# Shaping an antibody against a Providencia helix-turn-helix protein

The target is a helix-turn-helix protein from Providencia: MNSVGLVSTLIGFKIKILRREAGYTAVEFAQLIGCKSVQQLYRYERGINKIDIDTLASALKVLHVDVKKFFDEMMSEIQQS

The starting antibody Fv, our first baseline, is: VH: EVQLQQSGAELVKPGASVKLSCTASGFTVTNYFMHWVKQRPEQGLEWIGRIHFGIGATKYDPKFQGKATITADTSSNTAYLQLSSLTSEDTAVYYCARLGYRDYWGQGTTLTVSS VL: DIVLTQSQKFMSTSVGDRVSVTCKASQNIEDNLAWYQQKPGQSPKALIYSASTRQSGVPDRFTGSGSGTDFTLTISNVQSEDLAEYFCQQDDALPFTFGGGTKLEIK

Numbering runs sequentially along each chain, not by an antibody scheme. The site is mostly helical. Light-chain loops meet the target's basic K16, R20 and R46, along with Y42 and the stretch from T25 to V27, while heavy-chain loops reach its acidic E21 and E28. All structures and binding outcomes here are computed, not measured.

## Around the rim

How, briefly, does light-chain E30->Y change binding?

Result: It leaves predicted binding as is. This CDR-L1 position trades a salt bridge with target R46 for a hydrogen bond to target Q39 and still rests against target Y42. Gains and losses may cancel, and the baseline stands.

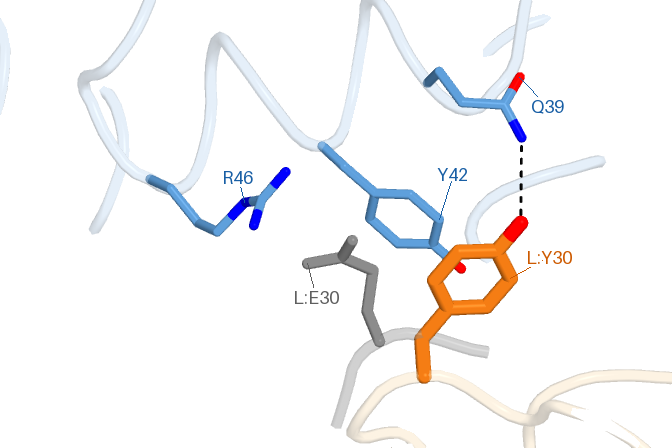
Light-chain E30->Y, with the old side chain gray, the new one orange and target Q39, Y42 and R46 blue. The close-ups each come from a single predicted structure, whose polar contacts are dashed; the text goes by what most predictions agree on, which may be fewer bonds.

How does heavy-chain N31->D change affinity?

Result: Modelled affinity is probably unchanged. Either CDR-H1 residue only grazes target A22, so the new charge seems to have no partner. N31 stays.

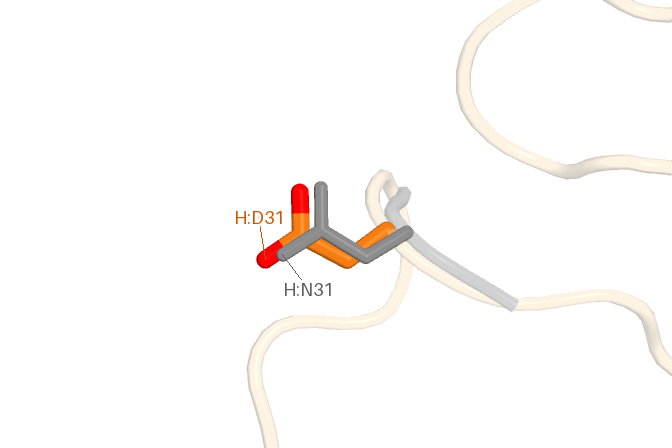
Heavy-chain N31->D, with no target residue close enough to draw.

For the light-chain L94->T variant, which way does binding move?

Result: No directional change is predicted. Leucine in CDR-L3 lies against target T25, which threonine hardly reaches. Neighboring contacts with target A26 and V27 also go, perhaps offset by a new salt bridge from heavy-chain R98 to target E21. L94 stays.

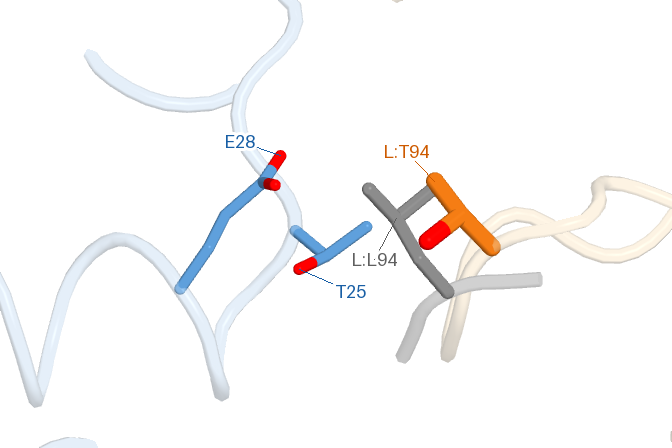
Light-chain L94->T beside target T25 and E28.

## The CDR3 loops

What is the expected outcome of heavy-chain Y101->A?

Result: Binding is likely improved, and this variant becomes the baseline. The CDR-H3 tyrosine lies against target I17, R20 and E21. Alanine still touches the last two and adds a backbone-to-backbone hydrogen bond with R20, suggesting that removing the ring lets the main chain settle closer.

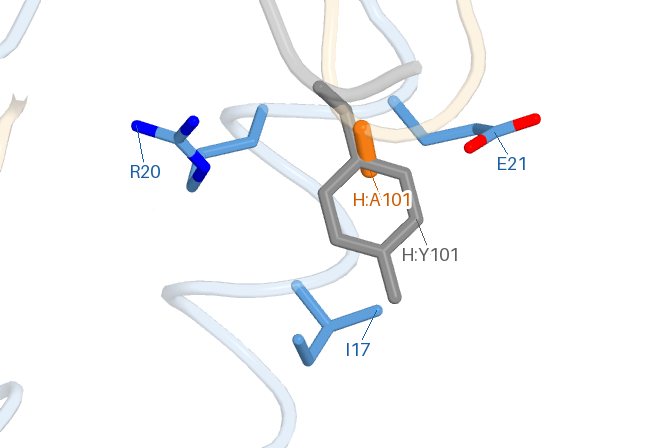
Heavy-chain Y101->A with target I17, R20 and E21.

Could light-chain A93->S weaken the interaction?

Result: Yes, it is predicted to, so alanine stays. Both residues sit against target V27. The contacts show no cause, though a polar hydroxyl may be a poor neighbor for valine's methyl groups.

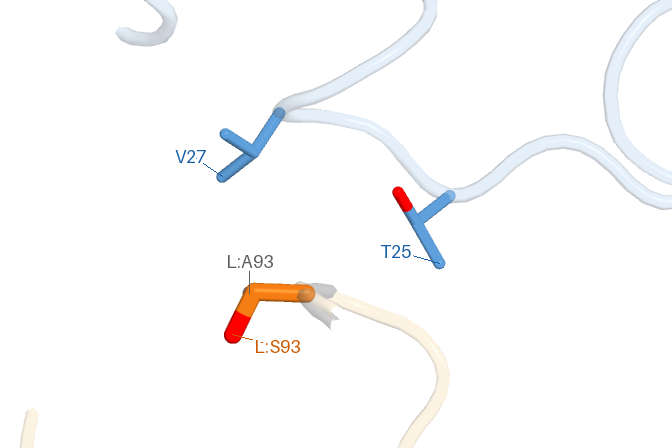
Light-chain A93->S near target T25 and V27.

How would light-chain L94->F change the interaction?

Result: It would weaken the modelled interaction and is dropped. Phenylalanine keeps leucine's contact with target T25 and also reaches target E28. The ring may crowd that carboxylate without offering it a hydrogen bond.

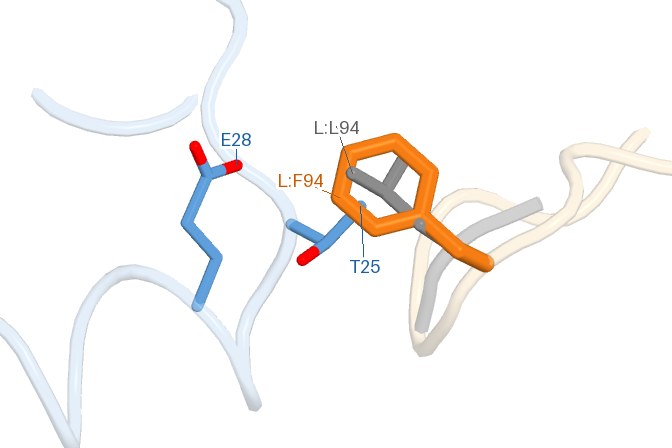
Light-chain L94->F beside target T25 and E28.

What does heavy-chain G100->T do to binding?

Result: Computed binding stays about level, and glycine remains. Glycine only brushes target R20, whereas threonine leans on target E21. Next door, however, heavy-chain A101 loses its hold on both residues, which may cancel the gain.

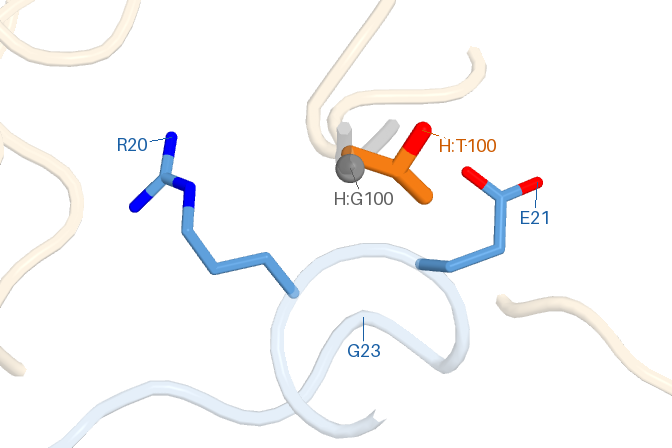
Heavy-chain G100->T with target R20, E21 and G23.

How does heavy-chain R102->K affect affinity?

Result: It probably leaves predicted affinity unchanged. This CDR-H3 arginine forms a salt bridge with target E21 in the starting design but scarcely reaches it in the current baseline. Lysine makes no lasting contact, so apparently little is lost. R102 stays.

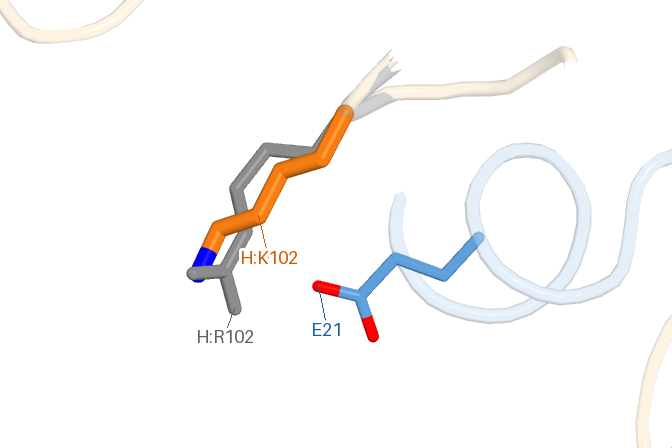
Heavy-chain R102->K near target E21.

## CDR-L1 and the basic patch

In which direction does light-chain E30->D move binding?

Result: Upward. Predicted binding improves, and the mutation joins the baseline. Both acids rest on target Y42 and pair with target R46, so the contacts alone do not explain the gain. The shorter aspartate may give up less flexibility to make the same salt bridge.

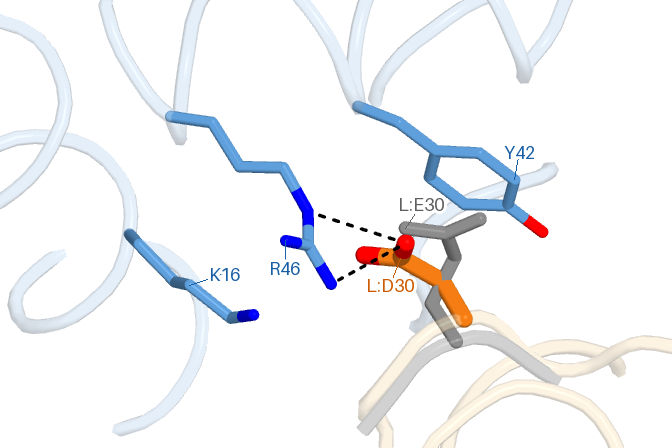
Light-chain E30->D with target K16, Y42 and R46.

What should we expect from light-chain D31->E?

Result: Computed binding is likely comparable to the baseline, which keeps D31. Aspartate pairs with target K16, and the longer glutamate keeps that salt bridge while adding one to target R46. That arginine already has light-chain D30 as a partner, which may limit the benefit.

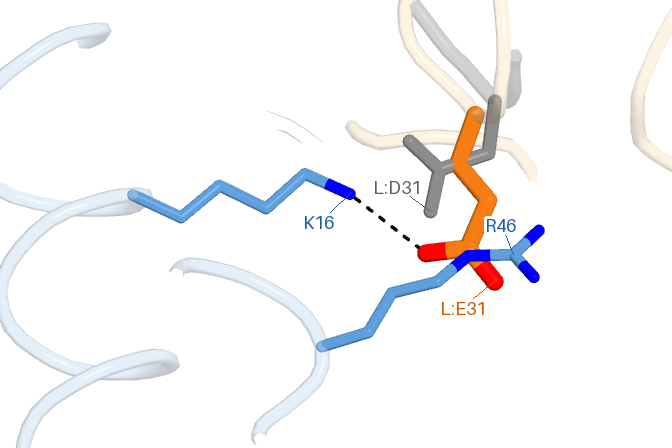
Light-chain D31->E near target K16 and R46.

Could light-chain D30->G weaken the interaction?

Result: Yes, weaker binding is predicted, so aspartate stays. Without a side chain, the position loses its salt bridge to target R46 and most of its contact with target Y42. Tyrosine, tried here earlier, also lacks the bridge but offers other contacts, which may explain the difference.

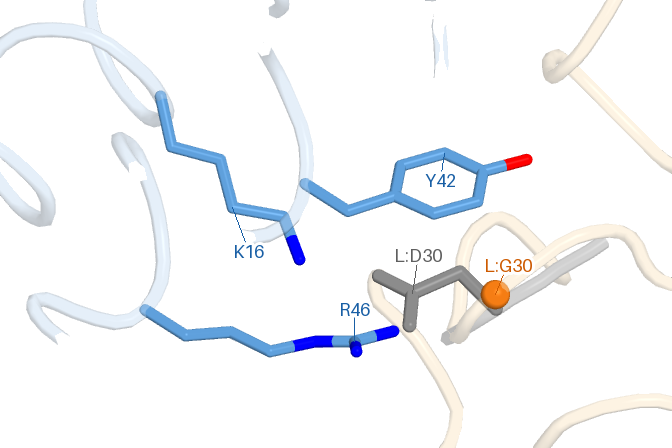
Light-chain D30->G with target K16, Y42 and R46.

## Along CDR-L3

How would light-chain A93->V alter the interaction?

Result: It would weaken the computed interaction and is set aside. Valine touches target V27 just as alanine does. Since serine also fares worse, limited room is a plausible explanation for both variants, whatever their polarity.

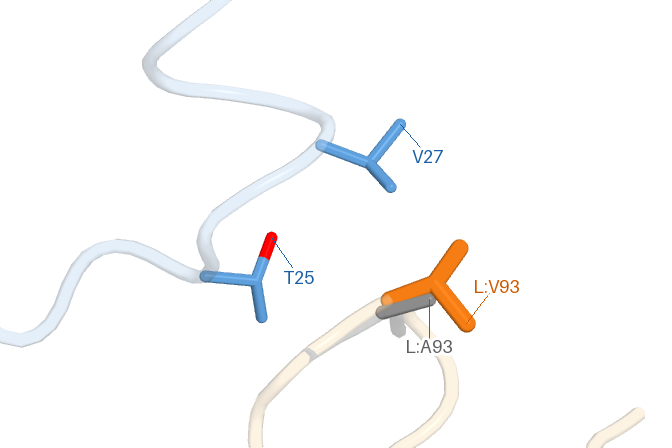
Light-chain A93->V near target T25 and V27.

How does light-chain L94->H change binding?

Result: It boosts predicted binding and enters the baseline. Histidine keeps the contact with target T25 and, like phenylalanine, reaches target E28, but it also forms a hydrogen bond there. That bond may be what separates the two rings. Heavy-chain contacts also rearrange and could contribute, with H35 and R50 gaining hydrogen bonds to the backbone of target E21 and A22, respectively.

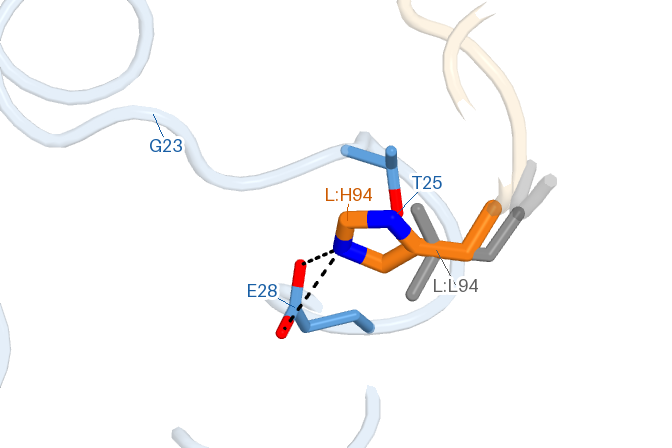
Light-chain L94->H with target G23, T25 and E28.

How does light-chain D91->I change affinity?

Result: It probably lowers modelled affinity sharply, and it is rejected. In the baseline, aspartate makes a salt bridge with target R19 and a main-chain hydrogen bond with target A26. Isoleucine cannot pair with a charge, a likely cause, but the variant cannot be placed reliably enough to read its contacts.

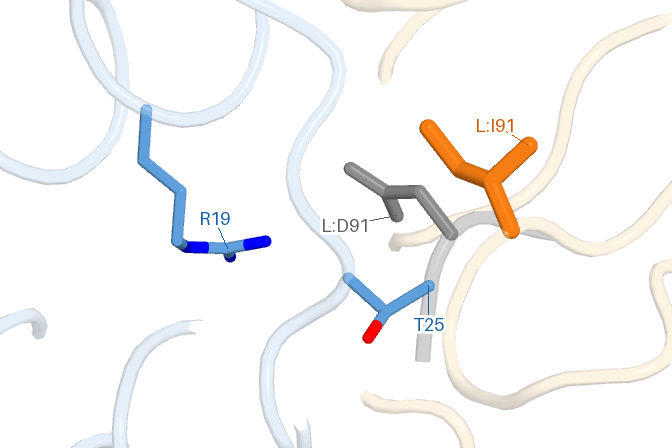
Light-chain D91->I near target R19 and T25.

For the light-chain D92->A variant, which way does binding go?

Result: Steeply downward in the prediction, so D92 stays. The backbone hydrogen bonds to target A26 and V27 survive, but the hydrogen bond to target Y42 is lost and the antibody shifts. The carboxylate appears to help hold the whole interface in register.

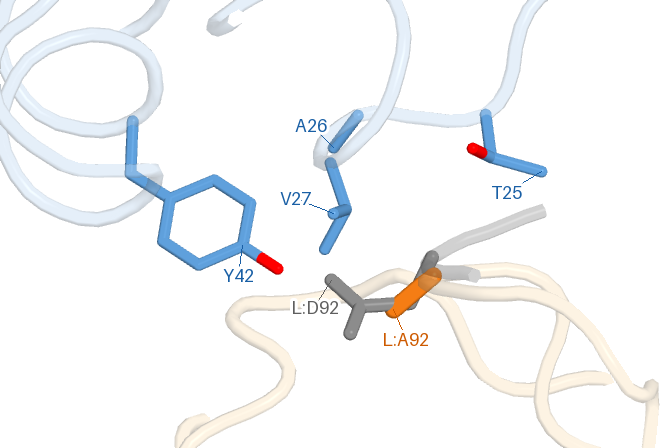
Light-chain D92->A with target T25, A26, V27 and Y42.

How is light-chain D91->K expected to compare with the baseline?

Result: Predicted binding is severely impaired, and aspartate remains. The links to target R19 and A26 vanish, lysine merely skims target T25, and the antibody docks differently. Repulsion from R19 may contribute, but the isoleucine variant suggests that losing the acid is damaging enough.

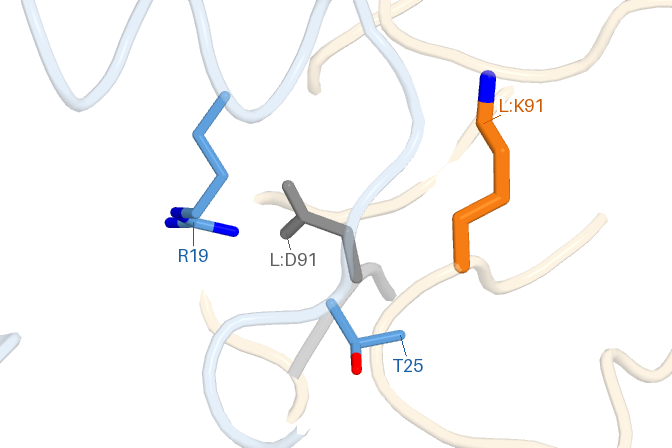
Light-chain D91->K near target R19 and T25.

## CDR-H3 against the helix

Could heavy-chain G100->S weaken the interaction?

Result: Yes, modelled binding likely weakens, and glycine is kept. In this baseline, glycine makes a backbone hydrogen bond to target R20. Serine instead leans on target E21, the antibody moves, and heavy-chain H35 and R50 lose their bonds to the target backbone. The earlier threonine variant comes from a baseline without these bonds, so it may have less to disturb.

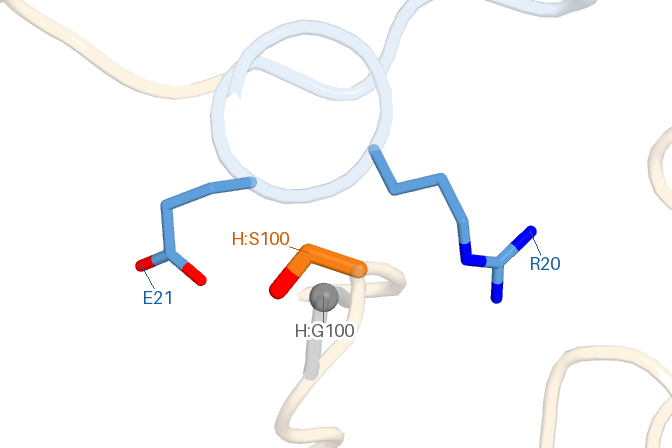
Heavy-chain G100->S with target R20 and E21, the old binder overlaid on the new pose.

How would heavy-chain L99->R change the interaction?

Result: It would greatly weaken the predicted interaction, so leucine stays. Both residues only graze target R20 and E21, and arginine also brushes target G23, which explains little. Heavy-chain H35 and R50 again lose their bonds to the target backbone, so the long, charged side chain may unsettle its neighbors.

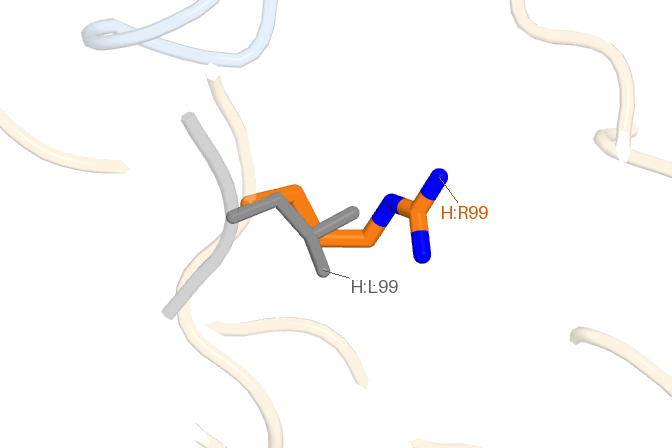
Heavy-chain L99->R, with the old binder overlaid on the new pose and no target residue close enough to draw.

## The whole interface

The best design combines heavy-chain Y101->A with light-chain E30->D/L94->H. It is predicted to bind far better than the starting antibody, with moderate confidence in the modelled interface.

Its sequence is: VH: EVQLQQSGAELVKPGASVKLSCTASGFTVTNYFMHWVKQRPEQGLEWIGRIHFGIGATKYDPKFQGKATITADTSSNTAYLQLSSLTSEDTAVYYCARLGARDYWGQGTTLTVSS VL: DIVLTQSQKFMSTSVGDRVSVTCKASQNIDDNLAWYQQKPGQSPKALIYSASTRQSGVPDRFTGSGSGTDFTLTISNVQSEDLAEYFCQQDDAHPFTFGGGTKLEIK

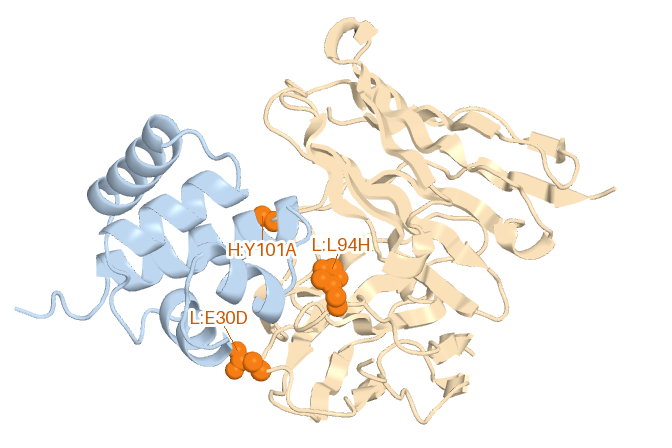
The final complex, with the target pale blue, the binder pale orange and side chains that differ from the start shown as orange spheres.

The predictions favor an acidic light-chain surface, above all D91 facing target R19 and D92 facing target Y42, with their backbone bonded to target A26 and V27. They also favor a short acid at light-chain 30 for target R46, either acid at light-chain 31 for target K16, a small alanine at light-chain 93 against target V27, and a hydrogen-bonding histidine at light-chain 94 for target E28.

On the heavy-chain side, they favor small residues, G100 and A101, beside target R20 and I17. They count against replacing light-chain D91 or D92, enlarging light-chain A93, and placing glycine at light-chain 30, phenylalanine at light-chain 94, serine at heavy-chain 100 or arginine at heavy-chain 99.